Interviewer: Which surface of the target does this nanobody cover?

Designer: The target is the ribosome-associated translation inhibitor RaiA from Sphingobacteriales bacterium UPWRP_1. The nanobody covers its first strand, the neighbouring helix and the loop beyond. All structures and binding effects here are computed estimates that experiments would have to confirm.

Interviewer: Both chains are numbered sequentially, with no antibody numbering scheme.

The target is: MKITIQSVQFTAAQPLLDFVERKVSKLGLYFDRITDAEVYLTLDNKSSHIKDKVAKIKLNLPGEQMIATETNKVFEEAVDAAVESLKKQIERYKDKIRQQ

The starting nanobody is: QVQLVESGGGSVQAGGSLRLSCAASGQTSSINFMGWFRQAPGKEREGVAALFIKDGSYYYADSVKGRFTVSLDNAKNTVYLQMNSLKPEDTALYYCAALLLEKETPGKVVLDYYWGQGTQVTVSA

Predicted structure:
Amino acid sequence: MKITIQSVQFTAAQPLLDFVERKVSKLGLYFDRITDAEVYLTLDNKSSHIKDKVAKIKLNLPGEQMIATETNKVFEEAVDAAVESLKKQIERYKDKIRQQ
Amino acid sequence: QVQLVESGGGSVQAGGSLRLSCAASGQTSSINFMGWFRQAPGKEREGVAALFIKDGSYYYADSVKGRFTVSLDNAKNTVYLQMNSLKPEDTALYYCAALLLEKETPGKVVLDYYWGQGTQVTVSA
């Protein structure tokens, strides 16, 4: 699994990058059909100053794509929420292929 | 680049124990985590256990919690998997894996996995 982390129009501090890497690499341990994970960290100028940190995580699988986008007051919380959403999508996908 | 060499596989009876080793060589300073995956015949490869080098946190699959323990020897860049109370369901080819930093530029970080050749574990009833 290849992991790409992009911070758009800002430079992410190393502790944030380490956090994202750890959370996303655990998805690969959880589900090894993921070929790529793309993480986009952005600041949303349209929201209130409190919740302006956006995390978008896109997972690519053979013939499938899963996306979660979450917003929070800190990137770590947005990333956590996006990962939890993707875990649920992975479980639905696993149930689907097991019934085939 | 990094090279991963597994050892310690073999055959045991159910309830037995085995210890796997994975020695890393090469650009080991770029390793962000090391861990173990396994693949049984006709099944998808699954993550078993991992150690995150930077913060020392662990991952264990639910199927192995309480039975398997991952540990690291920093001096030898070697990760171990202690497998206790083995079951026939644990029969698989076990792979060592490491996640390395491939590229870092302002605003973009790319990481990728490196894999060992695998070591066979067979647990008979």

We begin with Y59L. The binder's Tyr59, in CDR2, rests against Leu29 of the target helix. Does the mutation leave affinity intact?

Designer: No, predicted affinity drops. The variant has no reliable pose, so its contacts can't be read. Leucine may be a poor substitute for the broad ring.

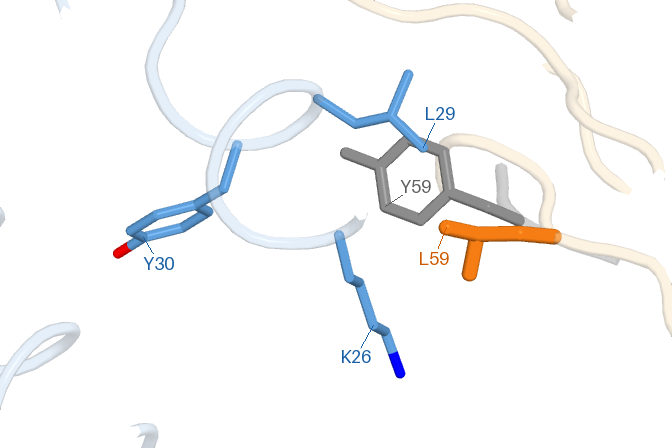
Y59L near target Lys26, Leu29 and Tyr30, with the old side chain gray, the new one orange and the target blue. In every panel, a dashed line is a polar contact in that particular model; a bond that most other predictions lack is treated as absent in the text.

Interviewer: Good or bad for binding: Y59K, at that same contact with Leu29?

Designer: Bad, by a wide predicted margin, and again the pose is uncertain. A flexible, charged side chain probably makes a poor cover for a leucine. The starting design remains the incumbent, our best so far.

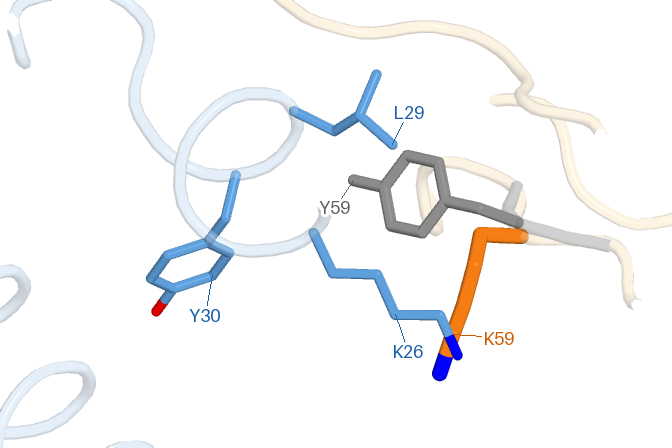
Y59K laid onto the earlier pose, near target Lys26, Leu29 and Tyr30.

Interviewer: Ser57 in CDR2 just grazes the target's Arg22. Your verdict on S57T: tighter, looser or the same?

Designer: About the same, as modelled. Threonine leans on Arg22, while binder Arg45 loses a backbone hydrogen bond to target Asp32. The extra methyl brings no evident net gain.

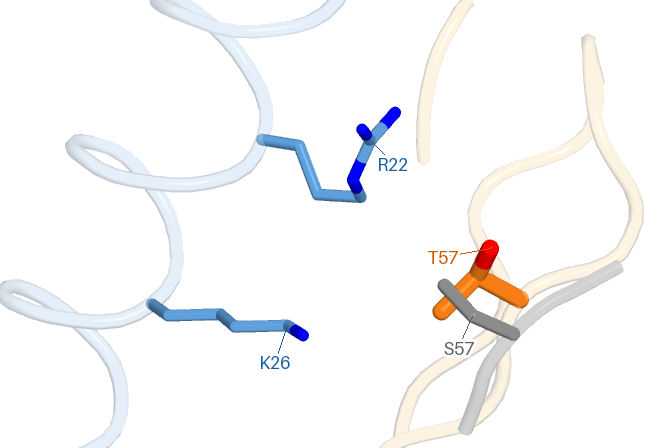
S57T beside target Arg22 and Lys26.

Interviewer: Phe52, also in CDR2, lies against Arg22 and Lys26 on the helix. Would F52W make the binder better?

Designer: Probably, yes, and by a large predicted margin. Tryptophan keeps those contacts, reaches the target's Ser25 and Leu29, and hydrogen-bonds to Ser25. Its larger ring and NH donor likely suit this partly polar surface, outweighing losses such as binder Phe33's contact with Ser25. This becomes the incumbent.

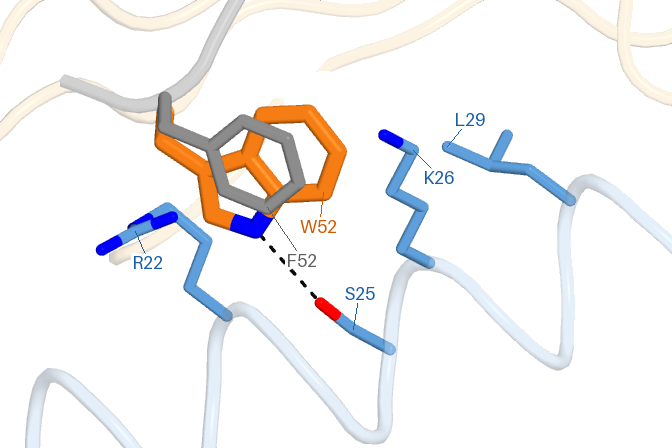
F52W with target Arg22, Ser25, Lys26 and Leu29.

Interviewer: Tyr113 in CDR3 touches the target's Met1. Does affinity survive Y113A?

Designer: Yes, predicted affinity is essentially intact. Alanine still touches Met1, though binder Leu99 slips off target Ile3. The ring seems dispensable, but with no gain, the mutation isn't kept.

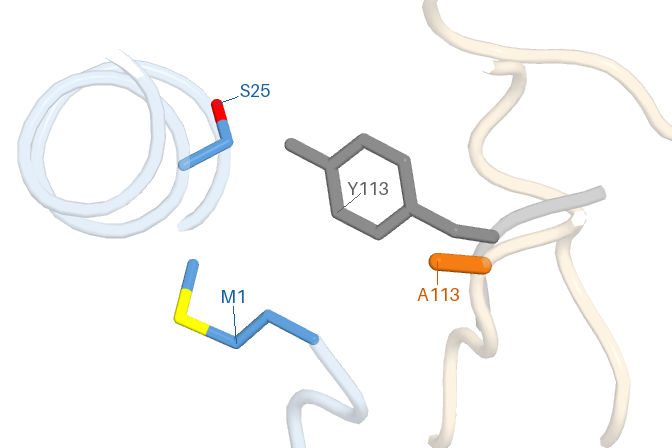
Y113A near target Met1 and Ser25.

Interviewer: In the incumbent, the binder's Tyr59 touches both Lys26 and Leu29. Is Y59R good or bad?

Designer: Bad, with a large predicted loss and no dependable pose. Positive charge beside the target's Lys26 may be unwelcome, on top of losing the ring.

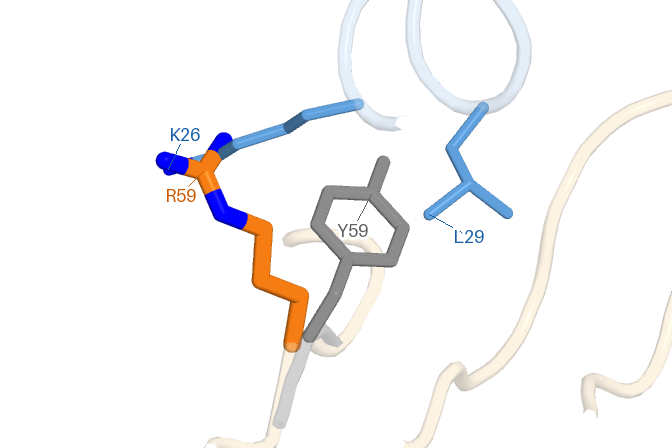
Y59R laid onto the earlier pose, near target Lys26 and Leu29.

Interviewer: Leu111 in CDR3 pairs its backbone with target Ile3 and nestles against Ile3 and Glu21. Is L111M tighter, looser or the same?

Designer: The same, going by the prediction. Methionine preserves all that and reaches target Ile5, while binder Lys108 leaves Gln6. Either hydrophobic side chain seems to serve, so leucine stays.

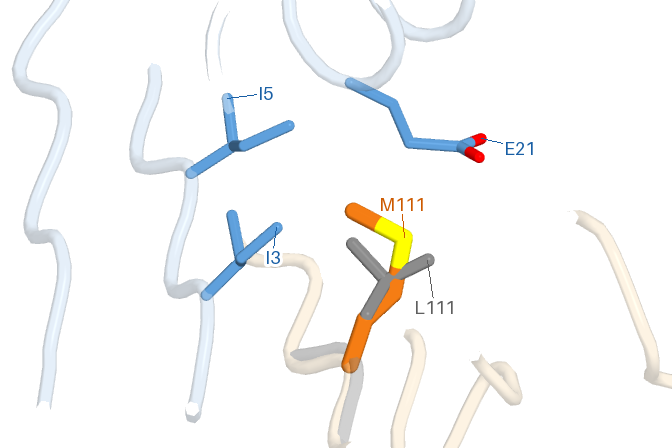
L111M among target Ile3, Ile5 and Glu21.

Interviewer: Leu99 in CDR3 also sits against Ile3 and Glu21. Would L99A improve the binder?

Designer: Probably not; the prediction looks far worse. Alanine makes no lasting target contact. The binder's hydrogen bond to Glu21 passes from Asn32 to Trp52, and its Asp112 loses target Lys2. The mutation may unsettle the surrounding loops.

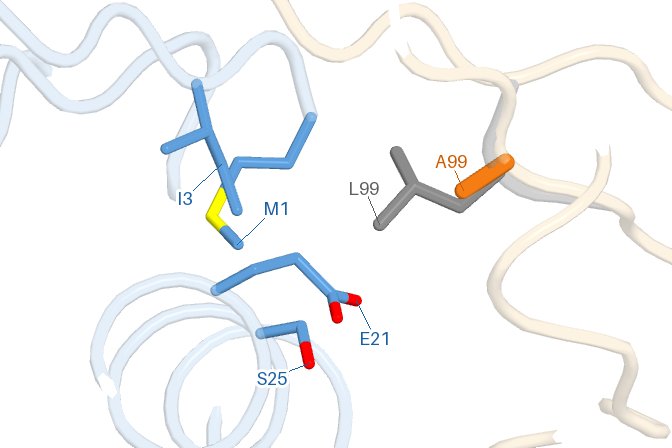
L99A near target Met1, Ile3, Glu21 and Ser25.

Interviewer: Lys54 in CDR2 lies against the target's Asp18 and forms a salt bridge with it. Does K54L preserve affinity?

Designer: No, computed affinity falls. Leucine still touches Asp18 but cannot pair with its charge, which suggests that contact alone isn't enough here.

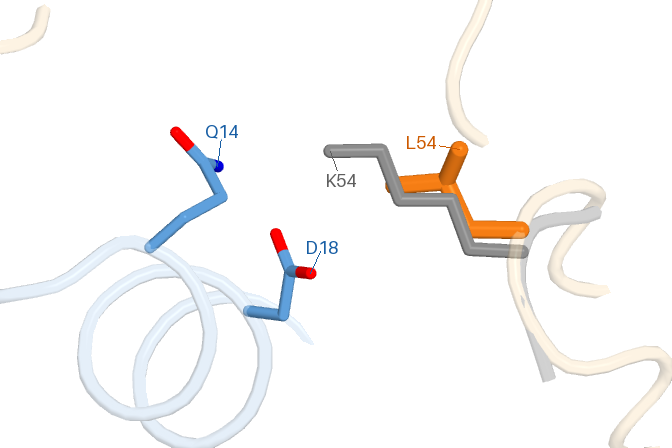
K54L near target Gln14 and Asp18.

Interviewer: Asn32 in CDR1 touches and hydrogen-bonds to target Glu21. Good or bad: N32A?

Designer: Neither, as predicted. Alanine only brushes Glu21, and the bond is gone. Perhaps water satisfies the glutamate about as well. The incumbent stands.

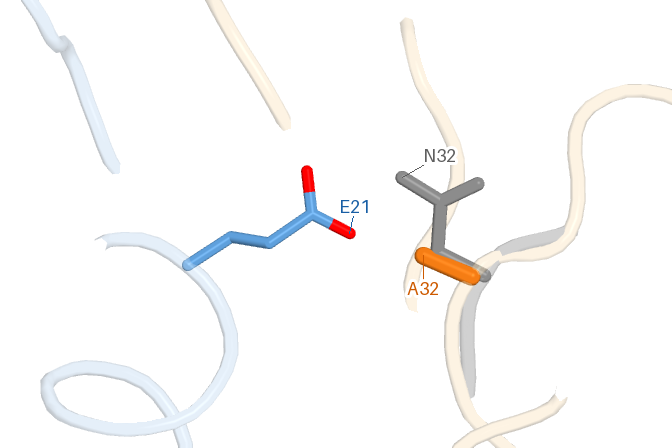
N32A beside target Glu21.

Interviewer: Lys108 in CDR3 lies across Thr4 and Gln6 on the target strand. What's the verdict on K108Q?

Designer: Much the same predicted binding, so lysine stays. Glutamine keeps Thr4 and lets go of Gln6. This lysine has no salt bridge to the target, which may explain why its charge is expendable.

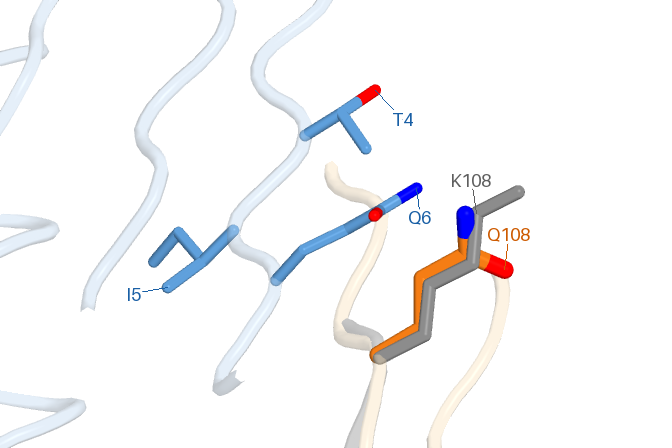
K108Q along target Thr4, Ile5 and Gln6.

Interviewer: Would Y59V, replacing the tyrosine over Lys26 and Leu29, make a better binder?

Designer: Probably not; it looks much worse in the prediction. Valine scarcely reaches either residue, and binder Trp52 loses both its Ser25 hydrogen bond and its Leu29 contact. The tyrosine may help seat that tryptophan.

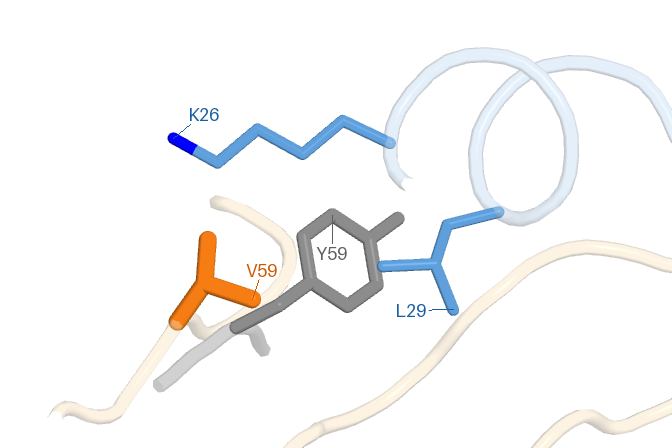
Y59V near target Lys26 and Leu29.

Interviewer: Now Y59L with Trp52 present, again replacing the ring on Lys26 and Leu29. Does affinity hold?

Designer: No, predicted affinity drops sharply. Leucine does touch both residues, yet Trp52 suffers the same losses as with valine, and binder Glu44 comes close to the like-charged target Asp32. Hydrophobic contact apparently can't replace the tyrosine's shape.

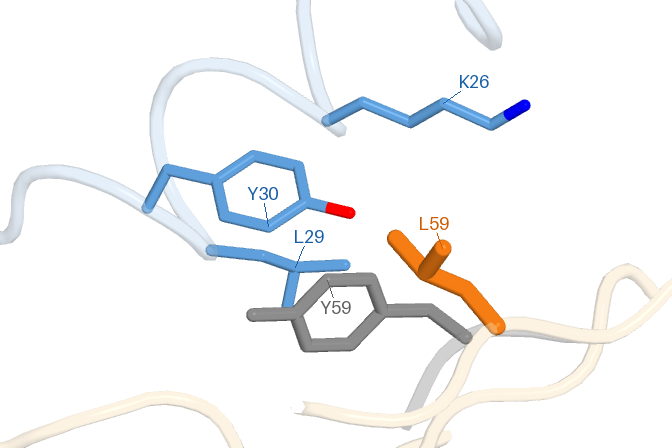
Y59L near target Lys26, Leu29 and Tyr30.

Interviewer: And Y59K in this background, at the same contact with Lys26 and Leu29: good or bad?

Designer: Bad, with a steep predicted decline and no trustworthy pose. Charge may contribute, but neutral replacements also fare poorly, so the missing tyrosine ring is the likelier common cause.

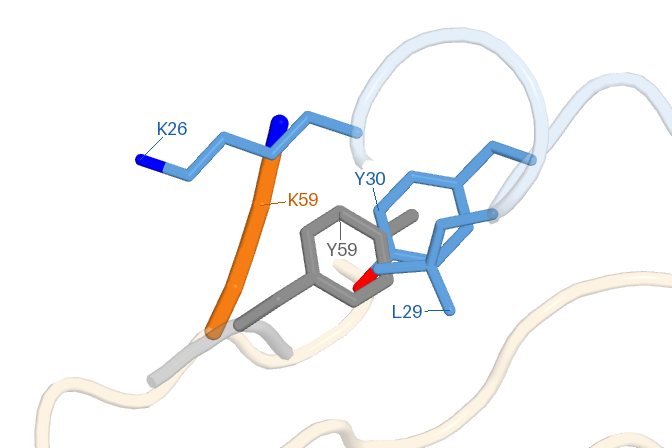
Y59K near target Lys26, Leu29 and Tyr30.

Interviewer: Back to the binder's Leu99, against Ile3 and Glu21. Is L99P tighter, looser or the same?

Designer: About the same, as computed. Proline only skims Glu21 and Ser25, and binder Asn32 and Trp52 lose their hydrogen bonds to those residues. However, binder Tyr113 gains bonds to Ser25 and the Met1 backbone, and Phe33 regains Ser25. Proline may support a compensating loop arrangement that alanine doesn't, so leucine's own contacts can't be the whole story. The incumbent is unchanged.

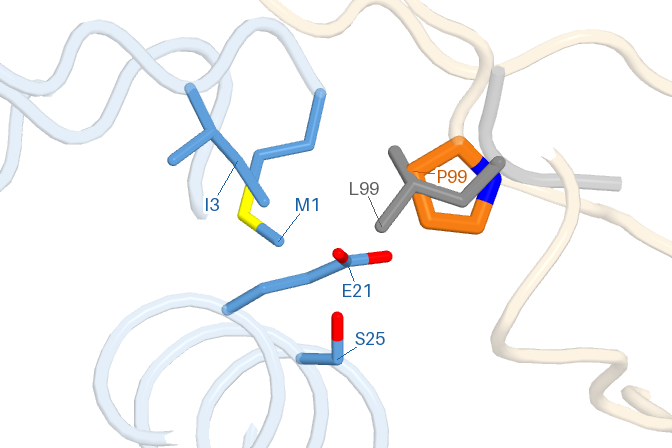
L99P near target Met1, Ile3, Glu21 and Ser25.

Interviewer: Gly107 in CDR3 makes a backbone hydrogen bond with the target's Ser7. Would G107N make the binder better?

Designer: Probably, yes; predicted binding plainly improves. Asparagine keeps the pairing, its backbone also bonds to Ser7's side chain, and its amide reaches the backbone of target Ser7 and Phe10. Elsewhere, binder Phe33 regains Ser25, Asn32 loses its Glu21 bond, and Leu111 loses side-chain contact with Ile3. The amide likely fastens the end of the strand pairing. F52W/G107N is now the incumbent.

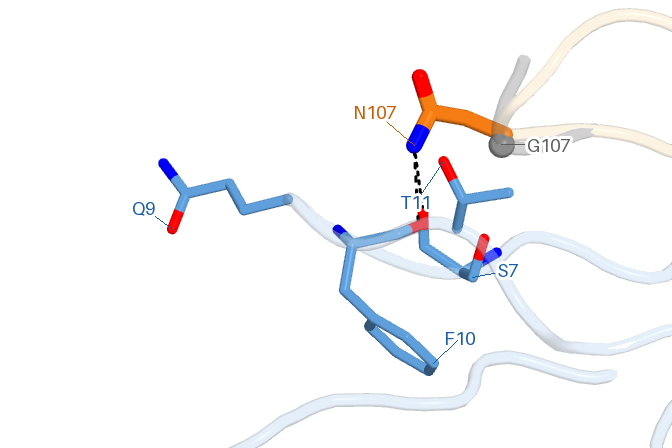
G107N with target Ser7, Gln9, Phe10 and Thr11.

Interviewer: Asp55 in CDR2 forms a salt bridge with target Arg22. Does D55N leave affinity intact?

Designer: No, predicted affinity drops a long way. Asparagine only grazes Asp18 and Arg22. Other contacts shift, with binder Asn32 recovering its Glu21 bond and Asn107 losing one to Ser7. Since asparagine is nearly aspartate's shape, the missing charge is the probable cause.

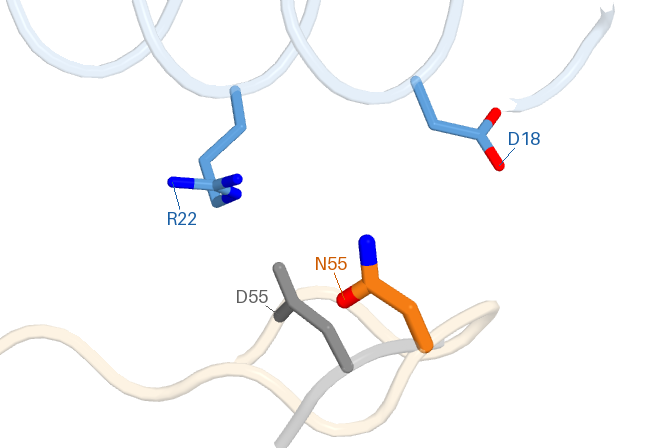
D55N near target Asp18 and Arg22.

Interviewer: Good or bad: K54S, replacing the lysine paired with the target's Asp18?

Designer: Bad, and the predicted loss is large. Serine touches Asp18 without a salt bridge. New hydrogen bonds, from binder Trp52 to Glu21 and Asn107 to Thr11, don't compensate. As with leucine, the lost positive charge likely matters.

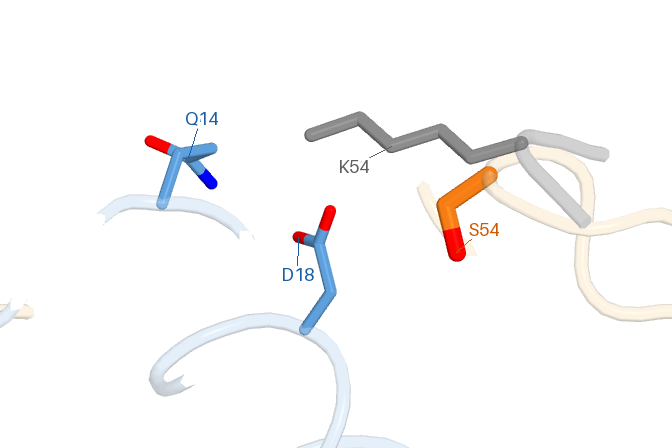
K54S near target Gln14 and Asp18.

Interviewer: Which design comes out best overall?

Designer: F52W/G107N, which has a confidently modelled interface and is predicted to bind far better than the start.

Its sequence is: QVQLVESGGGSVQAGGSLRLSCAASGQTSSINFMGWFRQAPGKEREGVAALWIKDGSYYYADSVKGRFTVSLDNAKNTVYLQMNSLKPEDTALYYCAALLLEKETPNKVVLDYYWGQGTQVTVSA

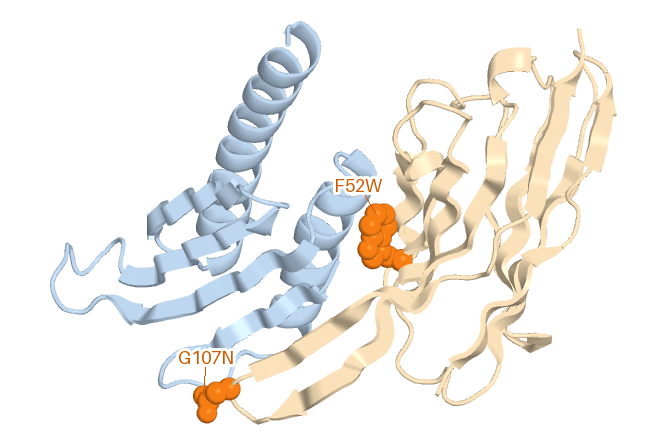
The whole final complex, with the target pale blue, the binder pale orange and the side chains changed by F52W/G107N as orange spheres.

Interviewer: So what does this target want from a binder?

Designer: On the helix, the predictions favor large aromatics and complementary charges. The binder's Trp52 spans Arg22 to Leu29 and bonds to Ser25, while Tyr59 covers Lys26 and Leu29. Its Lys54 pairs with Asp18, and its Asp55 with Arg22. Binder Phe33, Phe37 and Ala50 also surround Leu29, and Arg45 pairs with Asp32, though no round tests those positions.

Along the strand, they favor backbone pairing from binder positions 107, 109 and 111 to target Ser7, Ile5 and Ile3, with asparagine at 107 and leucine or methionine at 111. Binder positions 32, 57, 108 and 113 tolerate the changes tried, and 99 accepts leucine or proline.

They argue against aliphatic or positively charged replacements for Tyr59, alanine at 99, and removing the charge at binder position 54 or 55.